# Designing a minibinder for a head-tail adaptor protein

The target is the head-tail adaptor protein from the Terrabacteria group.

Target sequence: MLTSDEMEAMRAVQSAAMPDSCTVKRLTVTSDGAGGQTDSWDTSATVNCRLGRLGSSGEERIIADRLAAVTPVLVTLPAGTDVGPHDRIEVDSRTFEVVAVLATGVWETARRVVCVEVQ

Starting binder: SSEILERFEELREDVEDAKEAKRKGEPADLVELLFFVINTAGDLLFAVPNGKLDDLSDEEIEGLFNEIREHFEEAMELKAQ

Structure prediction before any mutation:
Amino acid sequence: MLTSDEMEAMRAVQSAAMPDSCTVKRLTVTSDGAGGQTDSWDTSATVNCRLGRLGSSGEERIIADRLAAVTPVLVTLPAGTDVGPHDRIEVDSRTFEVVAVLATGVWETARRVVCVEVQ
Amino acid sequence: SSEILERFEELREDVEDAKEAKRKGEPADLVELLFFVINTAGDLLFAVPNGKLDDLSDEEIEGLFNEIREHFEEAMELKAQ
Repeated sequence: MLTSDEMEAMRAVQSAAMPDSCTVKRLTVTSDGAGGQTDSWDTSATVNCRLGRLGSSGEERIIADRLAAVTPVLVTLPAGTDVGPHDRIEVDSRTFEVVAVLATGVWETARRVVCVEVQ
Repeated sequence: SSEILERFEELREDVEDAKEAKRKGEPADLVELLFFVINTAGDLLFAVPNGKLDDLSDEEIEGLFNEIREHFEEAMELKAQ
């Protein structure tokens, strides 16, 4: 098992190496009271992040295989960041859609999401 | 458990590639290597309580945690050079 000191050291390493600033956007759908709806992309977080590639094994491989026609990106965000499927991550004038949040335990070093770039 | 063991094989290859690059004086992305080590540790921490490693002995599981420890220390040393 890893000790709590070891896990905190690992979290600190990842947190110190998130060079980009990103905005997490979430779609909010509001009924207008007349049978229509109003959609808005609301900022749910502004955090640092690191863009990377997916590994070629494990859960990352399984998700990548399902996405066959596109090249996914792994976005690493601070632990506890409120992000879910269908959210958007905006960084450096690029927009990414969250496809999956990688599984994590009760304690995590960072929040990892598999994304595809949108136009 | 084969899923996590494949991850460890990939990690071992990445660590060896980084060591080779440093030995040759070639660039190595040691931050990315550290992310792979740490993310694999997170995968292992998730896998244990969720029954993903039921076919491994306690000794084998502790061996994987010790391997993570070694990789983390080695990657940190390479980065500090």

All structures and outcomes here are computed predictions, and binding has not been measured.

## The binder's second and third helices

Glu62→Pro leaves the calculation essentially unchanged, and the parent sequence stays. In the binder's third helix, Glu62 hydrogen-bonds to the backbone of target Met1. Proline gives up that bond, while binder Ile68 comes to rest against target Leu2. The bond appears dispensable, or else the new contact compensates.

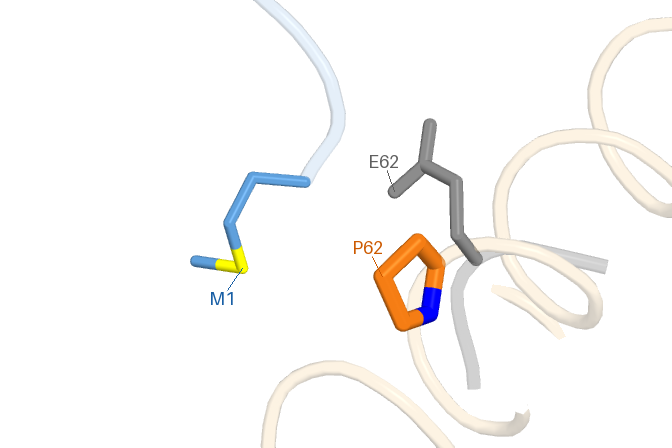
Glu62→Pro beside target Met1, with the old side chain gray, the new one orange and target residues blue. Here and below, any dashes link polar atoms that lie close in one sampled model; the discussion ignores those that don't recur across predictions.

Asp43→Tyr is strongly disfavored by the calculation. On the second helix, Asp43 forms a salt bridge with target Arg112, despite lying near the like charge of target Glu60. Tyrosine finds no steady partner, and binder Glu10 loses a hydrogen bond to target Ser57. A new bridge from binder Glu32 to target Arg50 does not make up the difference, suggesting that the charge opposite Arg112 matters.

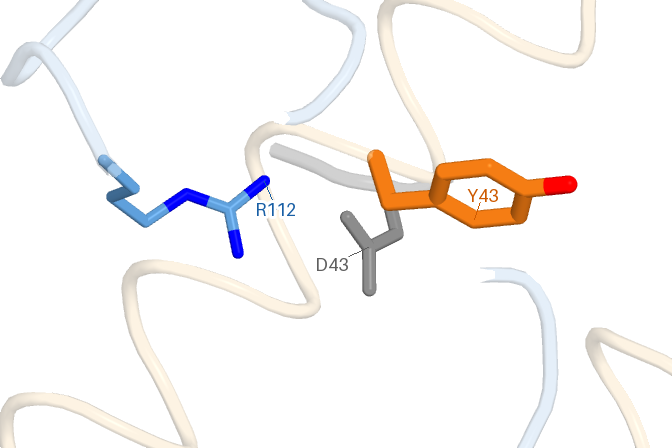
Asp43→Tyr with target Arg112.

The calculation also weighs heavily against Phe36→Asp. This second-helix phenylalanine only grazes target Arg53, yet the variant cannot be placed reliably on the target. So slight a contact does not explain the result; the ring may support the binder's own fold.

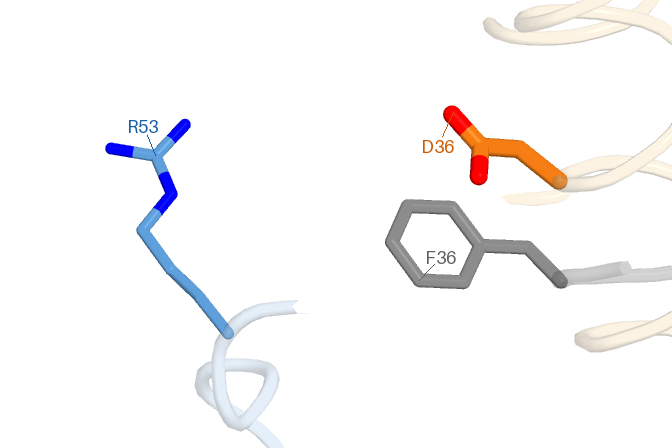
Phe36→Asp with target Arg53.

Ile38→Tyr/Phe72→Leu is disfavored by a wide margin. Binder Ile38 lies against target Met10, Val13, Gln14 and Thr109, and tyrosine keeps much of that seat, with a backbone hydrogen bond to Thr109. On the third helix, Phe72 covers target Met10 and Val13, whereas leucine just brushes Met10. Binder Leu34 and Met76 also lose target Val13. Looser packing along this target helix is a plausible cause, but neither edit can be blamed alone.

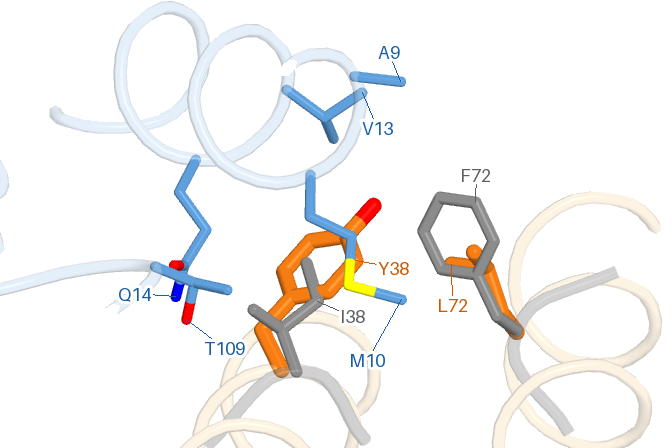
Ile38→Tyr/Phe72→Leu with target Ala9, Met10, Val13, Gln14 and Thr109.

Phe72→Asp is sharply disfavored on its own, and no dependable binding arrangement emerges. Replacing the ring with a short, charged side chain probably removes useful nonpolar contact with target Met10 and Val13, while offering the carboxylate a poor substitute for water.

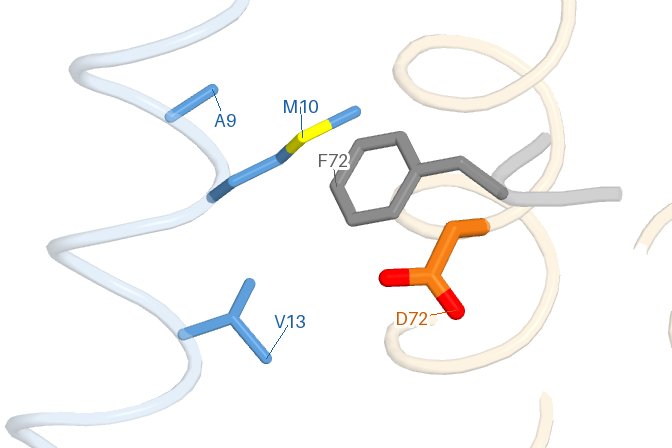
Phe72→Asp, overlaid on the earlier design's pose, with target Ala9, Met10 and Val13.

Glu32→Tyr/Asp43→Tyr is heavily disfavored. At second-helix position 32, a salt bridge to target Arg53 gives way to a ring lying against that arginine. Tyr43 again has no lasting contact in place of the bridge to target Arg112. Since Asp43→Tyr alone is already costly, this variant says little about position 32.

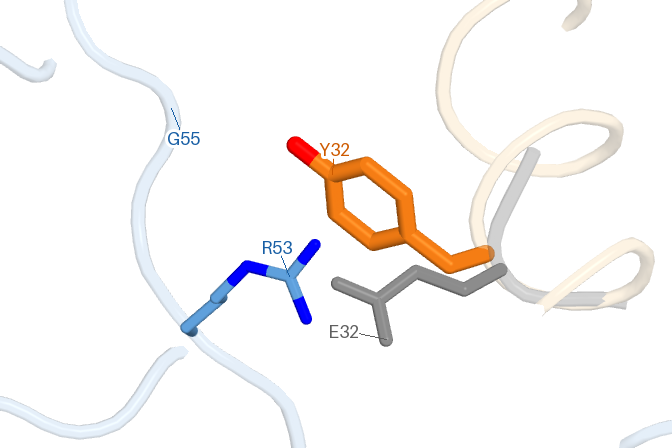
Glu32→Tyr with target Arg53 and Gly55.

## The first helix and target residues 58–62

Glu3→Met is favored by the calculation and becomes the parent sequence. Glu3, near the start of the binder's first helix, scarcely reaches target Gly58 and Ile62, while methionine settles against both. A flexible nonpolar chain likely suits this patch better than a carboxylate. The gain comes despite binder Glu10 losing a hydrogen bond to target Ser56 and binder Phe46 leaving target Thr104.

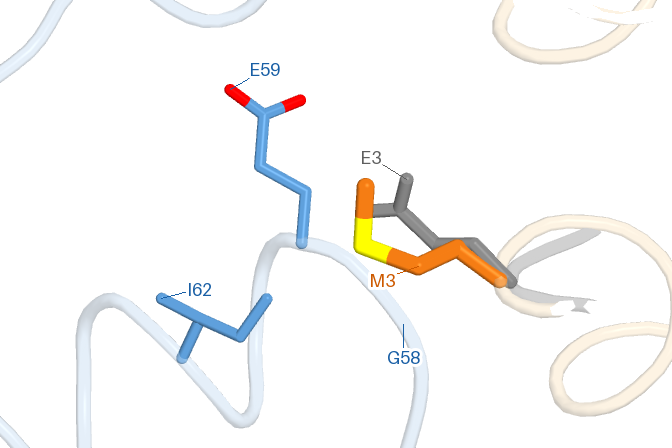
Glu3→Met with target Gly58, Glu59 and Ile62.

## Around the target's N-terminal helix and Trp107 loop

Phe65→Leu/Phe72→Ile is strongly disfavored, leaving the binder's placement uncertain. Both rings belong to the third helix: Phe65 rests on target Met1 and Leu2, and Phe72 on target Ala9, Met10 and Val13. The smaller replacements may fail to fill these spaces, although their separate effects are unknown.

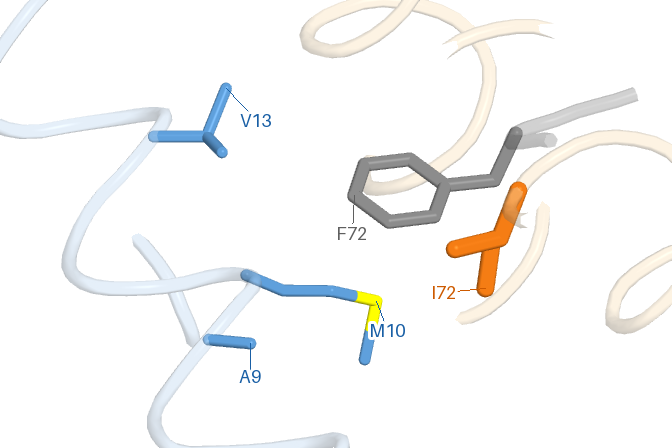
Phe72→Ile with target Ala9, Met10 and Val13.

The calculation favors Gly42→Ser/Leu45→Met, and both second-helix edits join the parent sequence. Gly42 makes only glancing contact with target Arg112, whereas serine hydrogen-bonds to the backbone of target Trp107. Leu45 meets target Met7, and the longer methionine also reaches target Met1, Leu2 and Trp107. Elsewhere, binder Asp29 gains a salt bridge to target Arg50. The pair seems to engage the target's N-terminus and this loop together, but the credit cannot be divided.

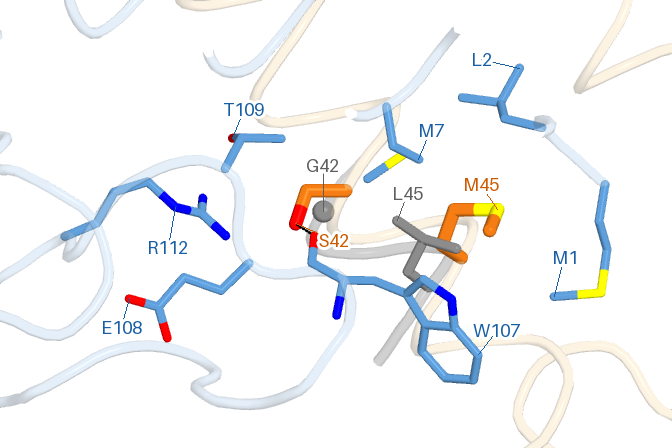
Gly42→Ser/Leu45→Met with target Met1, Leu2, Met7, Trp107, Glu108, Thr109 and Arg112.

Phe72→Tyr is neither favored nor disfavored, so phenylalanine stays. Tyrosine keeps the contact with target Met10 but loses target Val13. Set beside the aspartate, leucine and isoleucine variants, this suggests a preference for an aromatic ring, though only aspartate is tested without a second edit.

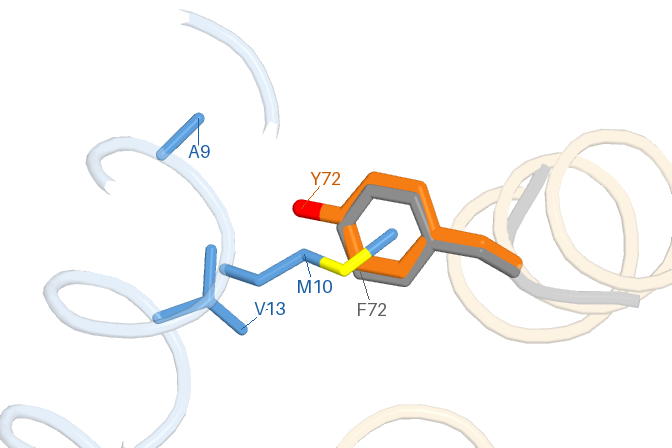
Phe72→Tyr with target Ala9, Met10 and Val13.

Asp29→Glu/Phe46→Val is disfavored to a large degree. In the loop before the binder's second helix, the longer glutamate fails to keep the salt bridge to target Arg50. Within that helix, Phe46 lies against target Thr104 and Trp107; valine meets target Ala103, Thr104 and Glu108 but misses the tryptophan. Binder Val31 and Asn39 also slip off target Arg50 and Arg112, respectively. Losing the aromatic contact may matter, but neither edit is isolated.

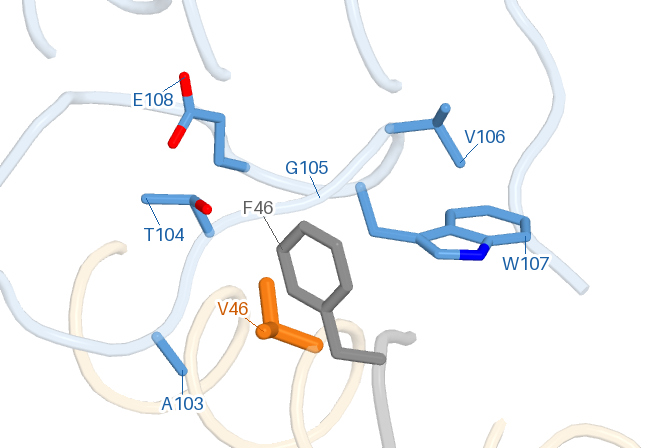
Phe46→Val with the target stretch from Ala103 to Glu108.

## Polar contacts with target Ser56, Ser57 and Gln14

Glu10→Asp makes no appreciable difference to the calculation and is not kept. From the first helix, Glu10 hydrogen-bonds to the side chains and backbone of target Ser56 and Ser57. The shorter aspartate hardly reaches them, and binder Asp29 loses its bridge to target Arg50. These bonds apparently contribute little, perhaps because water can replace them.

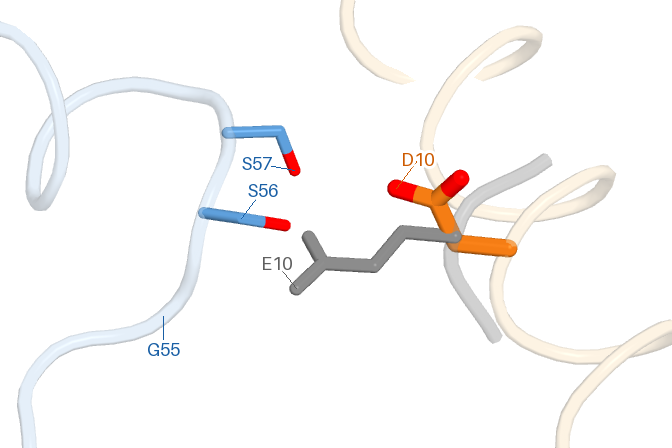
Glu10→Asp with target Gly55, Ser56 and Ser57.

Glu10→Pro/Asn39→Tyr is disfavored. Proline abandons target Ser56 and Ser57. On the second helix, Asn39 hydrogen-bonds to target Gln14 and touches target Arg112; tyrosine instead lies against Gln14, Ala110 and Arg112 and bonds to target Thr76. Because aspartate sheds the serine bonds without penalty, likelier causes are proline distorting the first helix or the lost bond to Gln14.

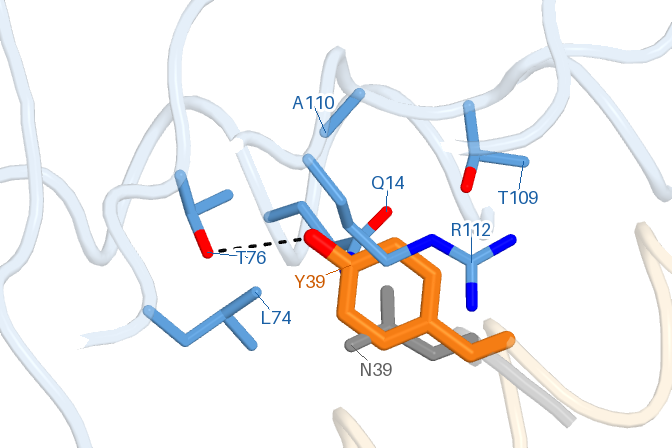
Asn39→Tyr with target Gln14, Leu74, Thr76, Thr109, Ala110 and Arg112.

## The edges of the interface

With Arg69→Tyr, the calculation shows no real preference, and arginine remains. This third-helix arginine forms a salt bridge with target Glu6, hydrogen-bonds to the backbone of target Met1 and touches target Leu2. Tyrosine lies along target Leu2, Glu6 and Met10, so added packing may offset the lost polar bonds.

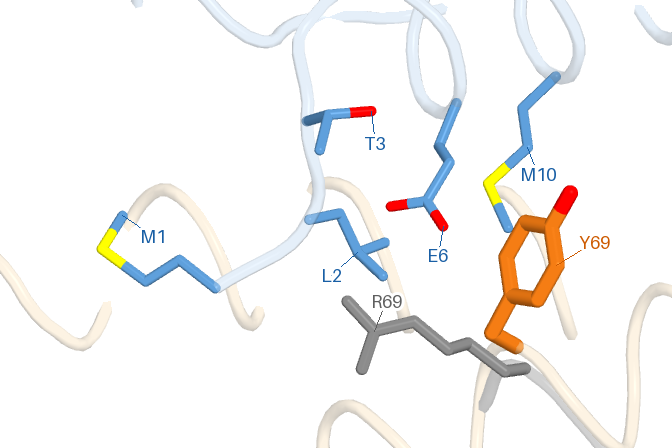
Arg69→Tyr with target Met1, Leu2, Thr3, Glu6 and Met10.

Pro49→Glu comes out level with the parent sequence and is set aside. Pro49, in the loop after the second helix, leans on target Trp107, while glutamate only skims target Val106 and Trp107. This peripheral contact seems expendable.

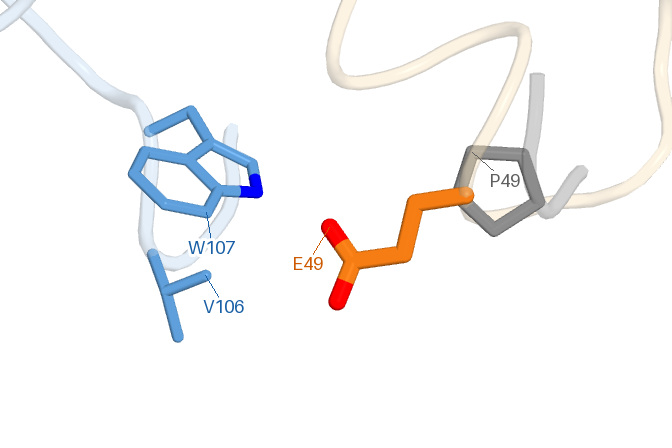
Pro49→Glu with target Val106 and Trp107.

Val31→Phe likewise earns no preference and is not adopted. Early in the second helix, Val31 touches target Arg50. The ring keeps that contact and adds target Ala17, but binder Asp29 loses its bridge to Arg50. There appears to be room for bulk here without a net benefit.

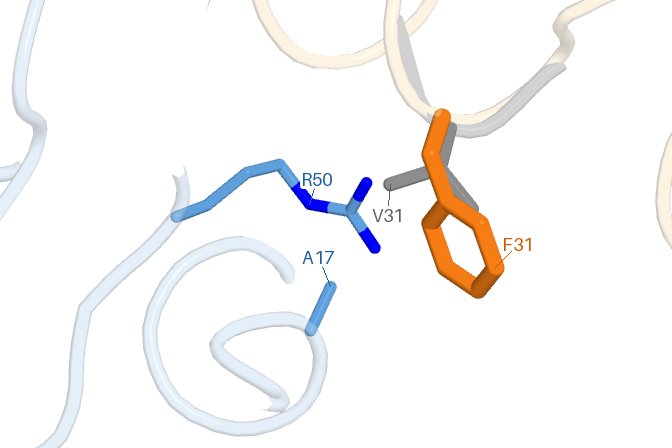
Val31→Phe with target Ala17 and Arg50.

Lys79→Leu is favored by the calculation and enters the parent sequence. Neither residue, near the end of the third helix, holds a contact with the target. Elsewhere, binder Glu10 gains target Gly55 and binder Glu32 settles against target Arg50 and Arg53, while binder Ile38 and Phe72 lose target Val13. These shifts offer no clear explanation, and the effect may be indirect, through the binder's own packing.

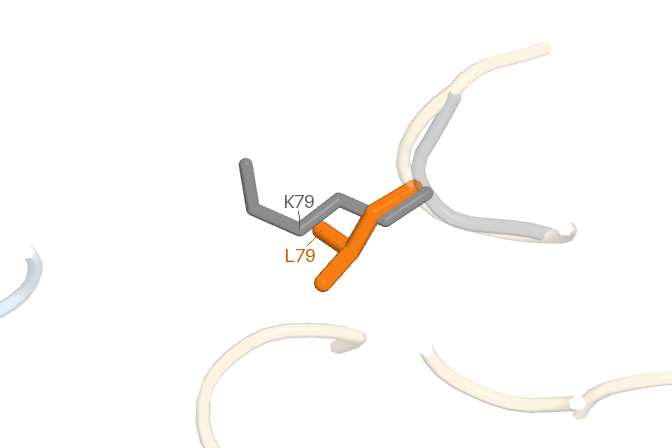
Lys79→Leu, with no target residue close enough to be drawn.

## What the target wants from a binder

The best design carries Glu3→Met/Gly42→Ser/Leu45→Met/Lys79→Leu. The calculation strongly favors it over the starting binder and models its interface with confidence.

Final binder: SSMILERFEELREDVEDAKEAKRKGEPADLVELLFFVINTASDLMFAVPNGKLDDLSDEEIEGLFNEIREHFEEAMELLAQ

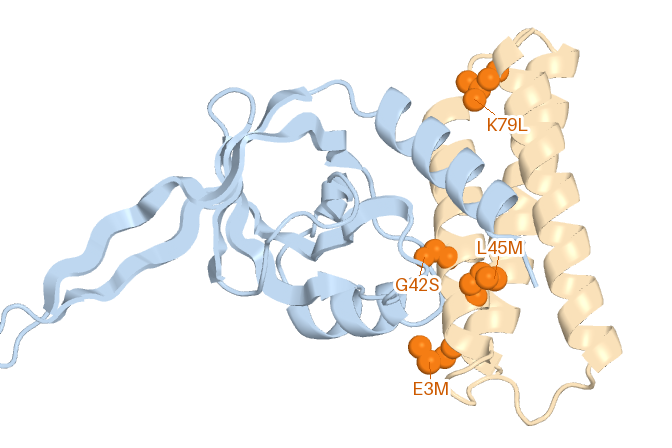
The final complex, with the target pale blue, the binder pale orange and side chains that differ from the start as orange spheres.

The predictions favor nonpolar cover over the target's N-terminal stretch, from Met1 to Ala17. Binder Phe35, Ile38, Met45, Phe65 and Phe72 provide much of it, and position 72 appears to need an aromatic ring. At the target's Trp107 loop, the favored combination is a small hydrogen-bonding serine at binder position 42 and a long nonpolar methionine at 45, with Phe46 alongside. Methionine is also preferred to glutamate at binder position 3, facing target Gly58 and Ile62, and leucine to lysine at 79, away from the target.

Among polar contacts, binder Asp43 opposite target Arg112 has the strongest support. Binder Asn39 bonds to target Gln14, and binder Glu6 and Arg7 pair with target Arg61 and Glu60, but none of these is tested alone. Binder positions 10, 31, 49, 62 and 69 each accept a substitution with little predicted effect.

The predictions argue against aspartate at binder positions 36 and 72 and tyrosine at 43. With less certainty, since the evidence comes from paired edits, they also discourage shrinking the rings at binder positions 46, 65 and 72, or introducing tyrosine at 38 or 39 or proline at 10.